# Questions about a nanobody and a MoaD/ThiS family protein

Target, a MoaD/ThiS family protein from Pyrodictiaceae: MNVLVNSNYYLRKLREGRLANINRQSQQDNTTIEVEVIGSLSAKLRTTKLVFSVKGRITVEELLALLANKLTSIFHNARPKPGILIFINGRDYRVYSKDELLGDRLKVVIIQVFHGG

Starting nanobody, numbered in sequence from its first residue: EVQLLESGGGLVQPGGSLRLSCAASGRTEFLLYMGWFRQAPGKGREFVATITTGSGSPYYGDSVKGRFTISRDNSKNTAYLQMNSLRAEDTAVYYCAARSGLSSVVSRPELYKYWGQGTQVTVSS

The predicted pose of the binder on its target:
């Protein structure tokens, strides 16, 4: 079952991920990364949610490298395959500067859009 | 934060073979490419080969295609360069390099953040 693209649904989902309230104090400046896989993509990957913790702050390039290594079926040459959207804390990953350090709690949403003919 | 340790260089006659190894340690989960560049005296760094850390897709410089094979053991975070049919012009210091960047251009040394110390390969009759 392919995920039907509904921009209002996905935008609301992404805005919900922008909450800055971190209830758990990060020791040693760790970054927590929560990845949610939406719709039929979760069935194809046999997962709906992945959680990672890494030491220190990371850039968007480092985050995407981690994702590409963990979810090899949706990446080609370290780029998401066509039809794969990736949002980080409510924003498309491409809006971040490549050297920008991300915050210590990252909510990542991965969606496969079906462009139909 | 990532350390690269090279091994396997040496002296070999033309037509011979060598196998280089590069072991990565530290924050290796963010690496996307591991590979080799080489530098002969008086020349800039030349792209040799690189491999993606996830899918294992190899890429080669034109001067080594068909003679060199790059591979990776993901469980050991180690890349290998099998160098066959060596020629005098292959003489150089070989540097392991690794990167996390998203560019599809794999051959530019400035895109590689991490570098090993280099290992000498000398091909001499």
């Amino acid at each position: 079952m392919n995920v039907l693209v509904n921009s209002n649904y996905y935008l609301r989902k992404l805005r919900e991920g922008r909450l800055a309230n971190i209830n758990r104090q990060s020791q040693q400046d760790n970054t927590t990364i929560e990845v949610e896989v939406i719709g039929s993509l979760s069935a194809k990957l046999r997962t709906t949610k992945l959680v990672f913790s890494v030491k220190g702050r990371i850039t968007v390039e480092e985050l995407l490298a981690l994702l590409a290594n963990k979810l090899t079926s949706i990446f080609h040459n370290a780029r998401p395959k066509p039809g794969i959207l990736i949002f980080i804390n409510g924003r498309d990953y491409r809006v971040y500067s490549k050297d920008e350090l991300l915050g210590d709690r990252l909510k990542v949403v991965i969606i496969q859009v079906f462009h139909g003919g | 934060e990532v350390q690269l340790l090279e091994s396997g260089g040496g002296l070999v006659q033309p037509g011979g073979s060598l196998r280089l190894s590069c072991a990565a340690s530290g924050r290796t989960e963010f690496l996307l490419y591991m590979g080799w560049f080489r530098q002969a005296p008086g020349k800039g760094r030349e792209f040799v080969a690189t491999i993606t850390t996830g899918s294992g897709s190899p890429y080669y410089g034109d001067s080594v295609k068909g003679r060199f094979t790059i591979s990776r053991d993901n469980s050991k975070n180690t890349a290998y360069l099998q160098m066959n049919s060596l020629r005098a012009e292959d003489t150089a210091v070989y540097y392991c390099a690794a990167r996390s960047g998203l560019s599809s251009v794999v051959s530019r040394p400035e895109l590689y953040k991490y570098w090993g110390q280099g290992t000498q390969v000398t091909v001499s009759s």

The structures here are computed, and so is every verdict on binding, which rests on a predicted score for the interface and not on a measurement.

## 1. F to L at position 30

Will the target be bound less tightly if the starting design, the first parent, takes the edit F to L at position 30, in the binder's CDR1?

Yes, less tightly, according to the prediction, so the starting design remains the parent. Phenylalanine and leucine are both hydrophobic, but leucine is smaller and has no aromatic ring. How that matters here cannot be read from contacts, because the model does not settle on a dependable placement against the target for either side chain. The result stands without a structural explanation.

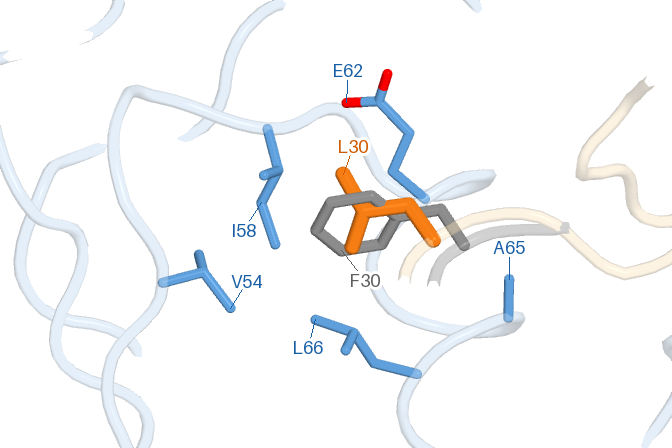
Close-up of F30L, with the old side chain in gray, the new one in orange, and the target's V54, I58, E62, A65 and L66 in blue. Only one of the repeated predictions is pictured each time, with dashes for its possible hydrogen bonds; the text counts only contacts that most of the models share.

## 2. S to D at position 104

What is the effect on binding of the edit S to D at position 104, in the binder's CDR3?

Favourable: binding is predicted to improve, and this design becomes the parent. In the old parent, S104 has no contact that can be relied on. In the new one, D104 forms a salt bridge with the target's R79, which lies in a loop. Serine is neutral, whereas aspartate carries a negative charge that can pair with arginine's positive one. That attraction is a likely reason for the gain.

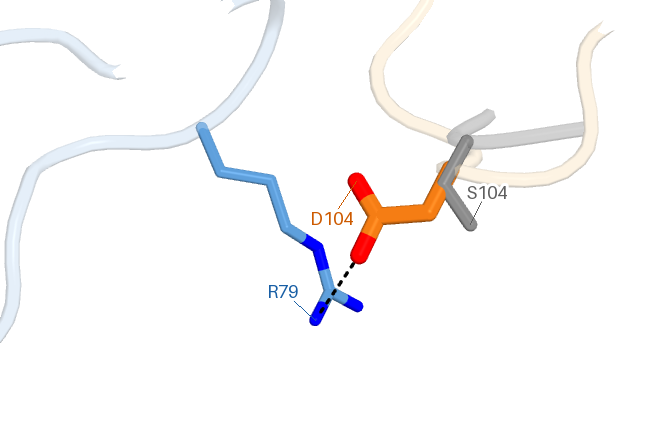
Close-up of S104D with the target's R79.

## 3. F to V at position 30

True or false: the edit F to V at position 30, made in the parent that now carries D104, would cost the binder some of its binding to the target?

True; a large loss is predicted, and the parent stays as it was. With D104 in place, F30 has a clear position, packing against the target's V54, I58, E62 and L66. V30 has no placement that the model supports with confidence. Valine is hydrophobic too, but much smaller than phenylalanine, so it may fill this patch of strand, loop and helix too poorly.

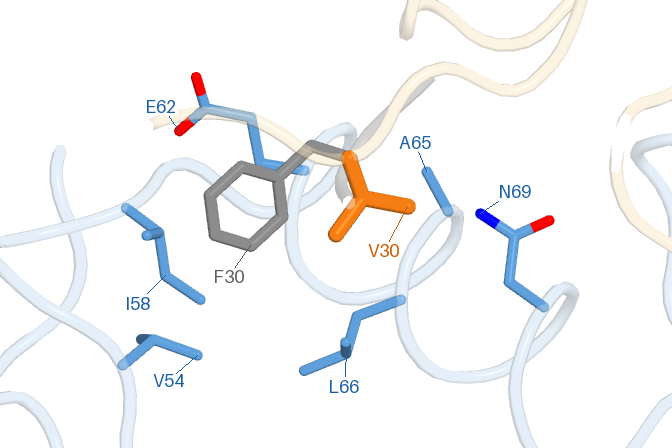
Close-up of F30V, laid onto the earlier design's pose, with the target's V54, I58, E62, A65, L66 and N69.

## 4. R to Q at position 27, with Y to F at position 33

Does the binder hold the target less tightly after two CDR1 edits made together, R to Q at position 27 and Y to F at position 33?

Yes, less tightly, by the model's estimate, and neither edit is kept. In the parent, the side chain of R27 hydrogen-bonds to the backbone of the target's K55, while Y33 makes only slight contact with N77 and A78. Neither replacement has a reliable position. Glutamine is shorter than arginine and uncharged, and phenylalanine lacks tyrosine's hydroxyl group. Either change could plausibly hurt, but the pair was tried together, so the loss cannot be assigned to one of them.

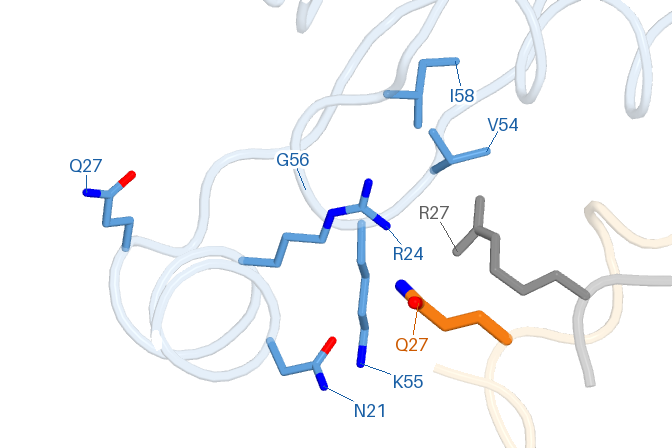
Close-up of R27Q with the target's N21, R24, Q27, V54, K55, G56 and I58.

## 5. F to L at position 30, with L to A at position 32

How would you characterise the effect of pairing F to L at position 30 with L to A at position 32, both in CDR1?

Favourable: the predicted binding improves, and the design with L30 and A32 becomes the parent. L30 still packs on the target's I58, E62 and L66, though no longer on V54. At position 32, leucine's packing on A65 and A78 shrinks to a light touch from alanine. Elsewhere, R27 gains a hydrogen bond to the backbone of R57, and Y33 now both hydrogen-bonds to N77 and packs on it. One possible reading is that the smaller side chains let their neighbours settle closer. The two edits share the credit, since neither is tested alone in this parent.

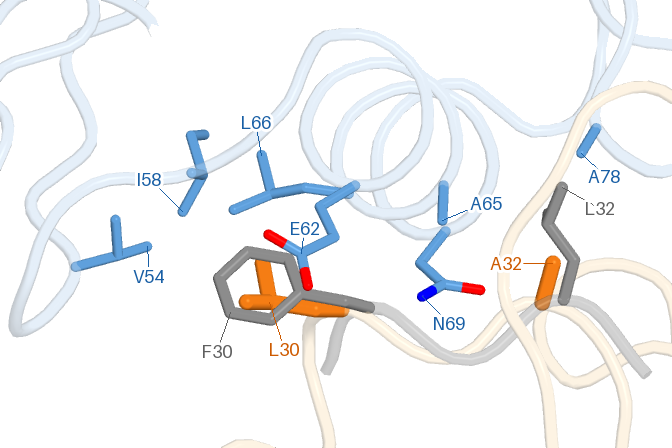
Close-up of F30L and L32A with the target's V54, I58, E62, A65, L66, N69 and A78.

## 6. L to R at position 30

True or false: with leucine now at position 30, the edit L to R there would cost the binder some of its binding?

True, and the predicted loss is large, so L30 stays. The parent's leucine packs on the target's I58, E62 and L66. Arginine has no trustworthy placement there. It might have been expected to pair with the negative charge of E62, but it is long and charged, and probably sits poorly beside the hydrophobic I58 and L66.

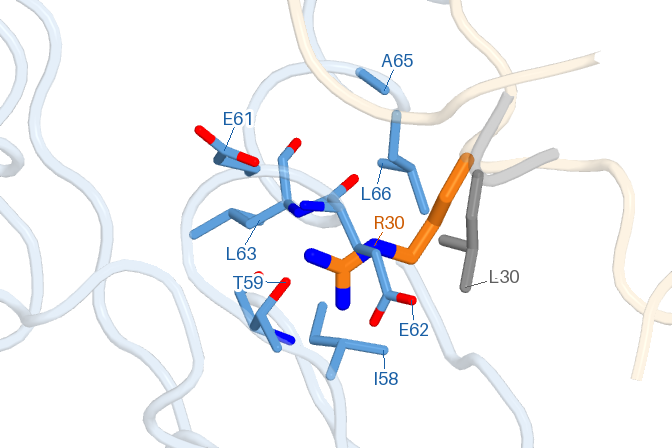
Close-up of L30R, laid onto the earlier design's pose, with the target's I58, T59, E61, E62, L63, A65 and L66.

## 7. S to T at position 100, with G to L at position 101

Will the target be bound less tightly after two neighbouring CDR3 edits, S to T at position 100 and G to L at position 101?

Yes, far less tightly, the prediction says, and the parent is unchanged. In the parent, S100 packs on E62 in the target's helix, and G101 lightly contacts E61 and A78. After the edits, neither residue has a position worth trusting. Both new side chains are bulkier than the old ones, so crowding is a possible cause, but the pair does not show which edit matters more.

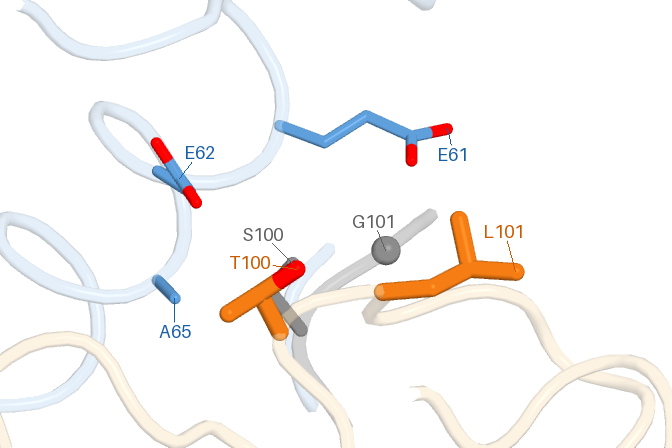
Close-up of S100T and G101L, laid onto the earlier design's pose, with the target's E61, E62 and A65.

## 8. S to A at position 100, with G to A at position 101

And what is the effect of a more modest pair at the same two positions, S to A at position 100 and G to A at position 101?

Unfavourable: binding is predicted to suffer badly, and the parent holds its place. The contacts of S100 with E62, and of G101 with E61 and A78, give way to an interface that the model cannot place with confidence. Alanine at position 100 removes serine's hydroxyl group, and alanine at position 101 adds a small side chain where there was none. Either could contribute, and nothing here separates them.

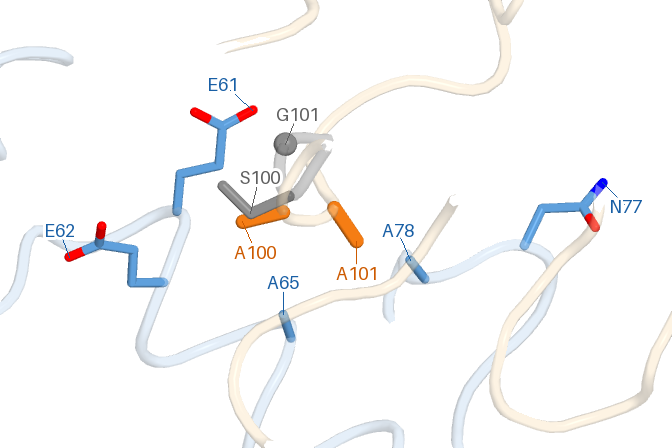
Close-up of S100A and G101A with the target's E61, E62, A65, N77 and A78.

## 9. S to D at position 100

True or false: the edit S to D at position 100, this time with G101 left alone, would cost the binder some of its binding?

True; much of the binding is predicted to be lost, and S100 is retained. The parent's serine packs on the target's E62, whereas aspartate has no dependable position. Aspartate and glutamate are both negatively charged, so repulsion is a likely reason. The same residue that is predicted to help opposite R79, at position 104, does not suit a place facing E62.

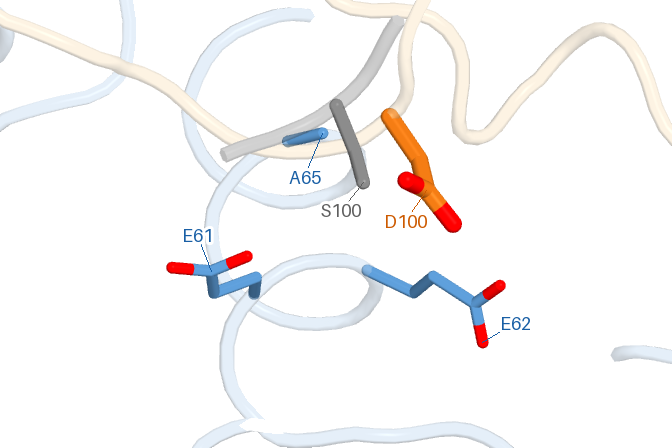
Close-up of S100D, laid onto the earlier design's pose, with the target's E61, E62 and A65.

## 10. T to V at position 52

Is the target bound less tightly after the edit T to V at position 52, in the binder's CDR2?

No, far more tightly, if the prediction holds, and the design with V52 becomes the parent. The direct contact hardly changes: T52 packs on the target's N77, and so does V52. Away from the edit, R27 now also packs on K55. Valine is about threonine's size but lacks its hydroxyl group, so a less polar surface may suit this packing better. Even so, the listed contacts seem too similar to account for so large a gain.

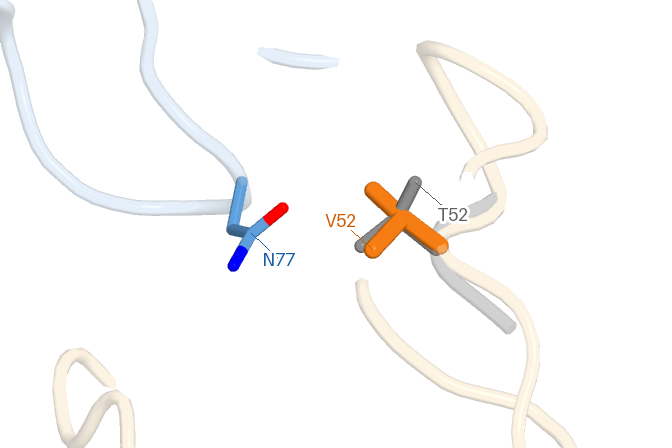
Close-up of T52V with the target's N77.

## 11. L to H at position 102

What does the edit L to H at position 102, in CDR3, do to binding?

It is unfavourable: binding is predicted to fall sharply, and the parent keeps L102. That leucine packs on the target's E61 and L64, and its backbone hydrogen-bonds to R79. With histidine, the model offers no confident position for the residue. Histidine's aromatic ring may be harder to accommodate here than leucine's flexible, hydrophobic chain.

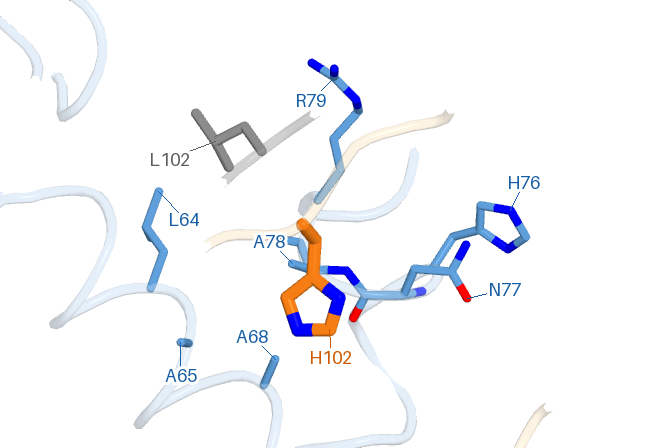
Close-up of L102H, laid onto the earlier design's pose, with the target's L64, A65, A68, H76, N77, A78 and R79.

## 12. L to T at position 102

True or false: the edit L to T at the same position, 102, would cost the binder some of its binding?

False; binding is predicted to be retained at about the same level, and with no gain the parent stays. T102 loses leucine's packing on the target's E61 and L64 but keeps the backbone hydrogen bond to R79. Threonine is smaller and more polar than leucine, so neither the packing nor a hydrophobic side chain appears essential here. The surviving backbone bond may be part of why the change is tolerated.

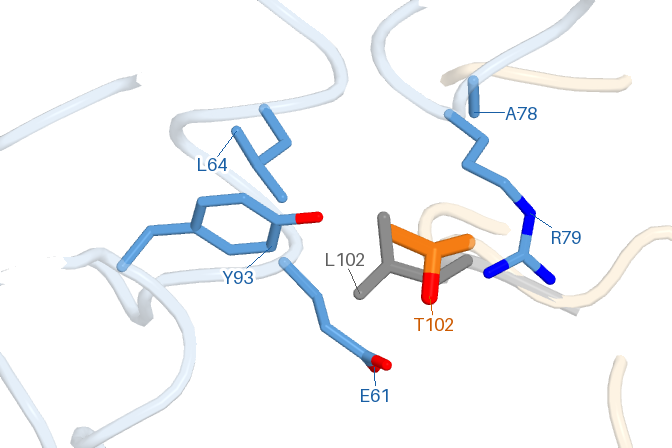
Close-up of L102T with the target's E61, L64, A78, R79 and Y93.

## 13. G to S at position 101

Does the binder lose its grip on the target after the edit G to S at position 101, with S100 untouched?

No, the two designs are predicted to bind about equally tightly, and the parent is kept. G101 lightly touches the target's E61 and A78, and S101 touches only E61. Around it, contacts are exchanged: R27 gains a salt bridge with E62 and E29 packs on L66, while L30 stops packing on L66. The backbone hydrogen bond of L102 moves from R79 to E61. These gains and losses may roughly cancel. A small side chain at position 101 therefore seems acceptable in this parent.

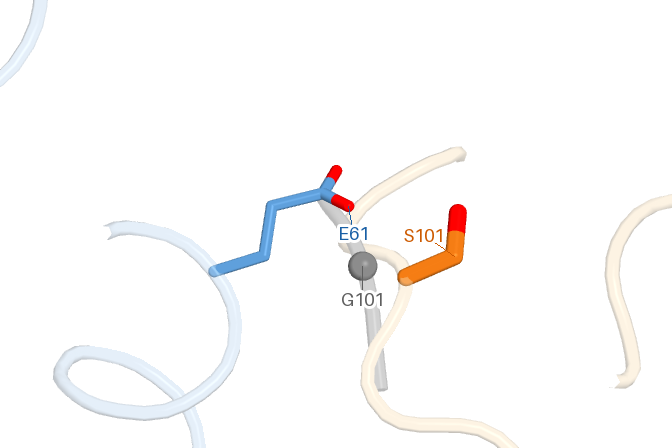
Close-up of G101S with the target's E61.

## 14. Y to A at position 33

How does the edit Y to A at position 33, made alone in CDR1, affect binding?

Unfavourably: a large drop in binding is predicted, and Y33 remains. In this parent the tyrosine makes only slight contact with the target's N77 and A78, and alanine makes no lasting contact at all. Other residues shift as well. L30 no longer packs on I58, and L102 trades its packing on E61 for packing on A78. Losing a large aromatic side chain may unsettle the neighbouring contacts, which would make Y33 matter more than its own light touch suggests.

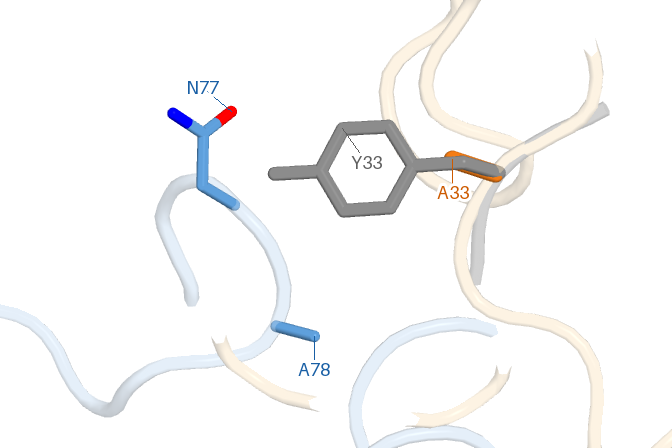
Close-up of Y33A with the target's N77 and A78.

## 15. L to W at position 31

True or false: the edit L to W at position 31, in CDR1, would cost the binder some of its binding?

False; binding is predicted to be about the same, and the parent is not replaced. Residue 31 hydrogen-bonds to the target's N69 through its backbone, and it does so with either side chain. That probably explains why so large a change in size is tolerated. Nearby, E29 gains packing on L66, while L30 loses its packing on L66 and L102 its packing on E61.

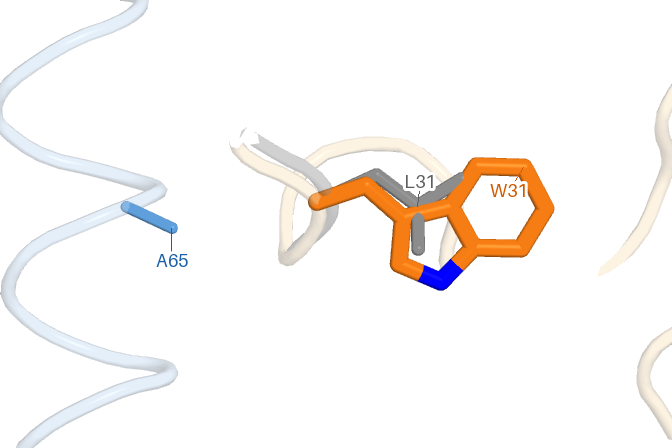
Close-up of L31W with the target's A65.

## 16. Y to N at position 33, with T to V at position 53

Will the target be held less tightly after Y to N at position 33 in CDR1 and T to V at position 53 in CDR2, made together?

Yes, much less tightly, by prediction, and the parent stands. Y33 lightly touches the target's N77 and A78, and T53 hydrogen-bonds to N69. Neither new residue has a convincing position. Asparagine is smaller than tyrosine and not aromatic, while valine's side chain cannot form a hydrogen bond. The loss may come from either edit or from both, though removing Y33 alone is already predicted to be costly.

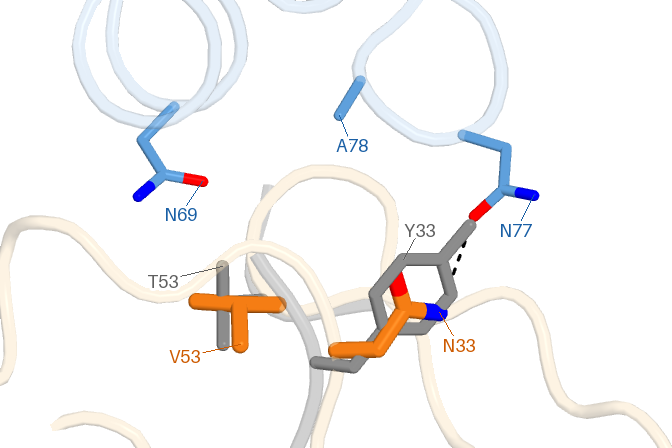
Close-up of Y33N and T53V with the target's N69, N77 and A78.

## 17. E to I at position 29

What is the effect of the edit E to I at position 29, in CDR1?

Neutral: predicted binding is almost unaltered, so the parent continues. E29 packs on the target's V54, and its backbone hydrogen-bonds to N69. I29 keeps that backbone bond and packs instead on L66, N69 and K70, while R27 loses its packing on K55. Exchanging a charged side chain for a hydrophobic one changes the neighbours but not the backbone contact, which may be why the two come out level.

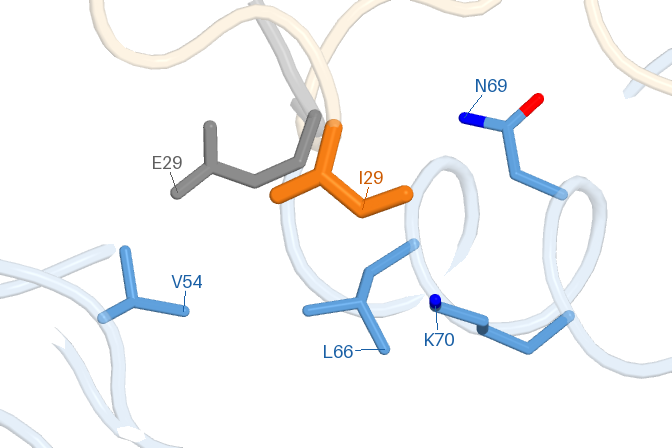
Close-up of E29I with the target's V54, L66, N69 and K70.

## 18. L to Q at position 31, with L to Y at position 102

True or false: L to Q at position 31 and L to Y at position 102, made together, would cost the binder some of its binding?

True, and a large loss is predicted, so the parent is unchanged. Q31 keeps the backbone hydrogen bond to the target's N69. Y102 packs on N77 and R79, but the packing on E61 and L64 and the backbone bond to R79 are gone. R27 gains a salt bridge with E62 and E29 packs on L66, yet R27 gives up K55 and L30 gives up both I58 and L66. Tyrosine's bulky ring may be what disturbs this region, although the pair does not isolate it.

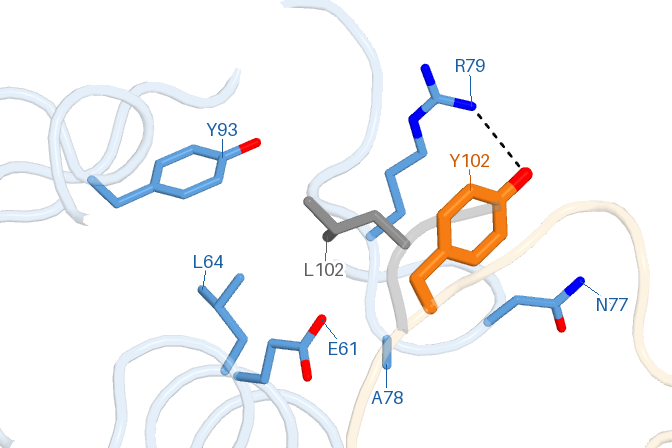
Close-up of L102Y with the target's E61, L64, N77, A78, R79 and Y93.

## Which design is best overall?

It is the parent that stands after the T to V edit at position 52. It differs from the starting design by L30, A32, V52 and D104, and it is predicted to bind far better, with an interface the model places confidently.

Best design: EVQLLESGGGLVQPGGSLRLSCAASGRTELLAYMGWFRQAPGKGREFVATIVTGSGSPYYGDSVKGRFTISRDNSKNTAYLQMNSLRAEDTAVYYCAARSGLSDVVSRPELYKYWGQGTQVTVSS

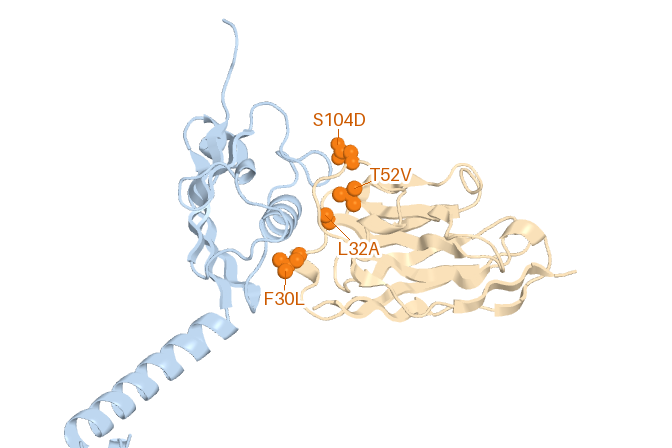
The whole final complex, with the target in pale blue, the binder in pale orange, and the side chains that differ from the start shown as orange spheres.

## What does this target want from a binder?

The predictions favor a hydrophobic side chain of good size at position 30, against the target's V54, I58, E62 and L66. Valine and arginine there are both predicted to be very costly. Leucine is favored only alongside A32, and in the starting design it ranks below phenylalanine.

They favor keeping tyrosine at position 33. Alanine alone is predicted to cost a great deal, and the other replacements came with second edits. Arginine at position 27 reaches the backbone of K55 and R57, and T53 hydrogen-bonds to N69, so both look worth keeping, though neither was tested alone. Valine at position 52, packed on N77, is strongly favored over threonine.

Charge should match its surroundings. Aspartate at position 104 suits R79, while aspartate at position 100, facing E62, is best avoided. Serine is the safest choice at position 100, and position 101 accepts glycine or serine. Position 102 accepts leucine or threonine, but histidine is disfavored and tyrosine is doubtful.

Positions 29 and 31 look more forgiving, since their backbones make the bond to N69: isoleucine at 29 and tryptophan at 31 are each predicted to change little.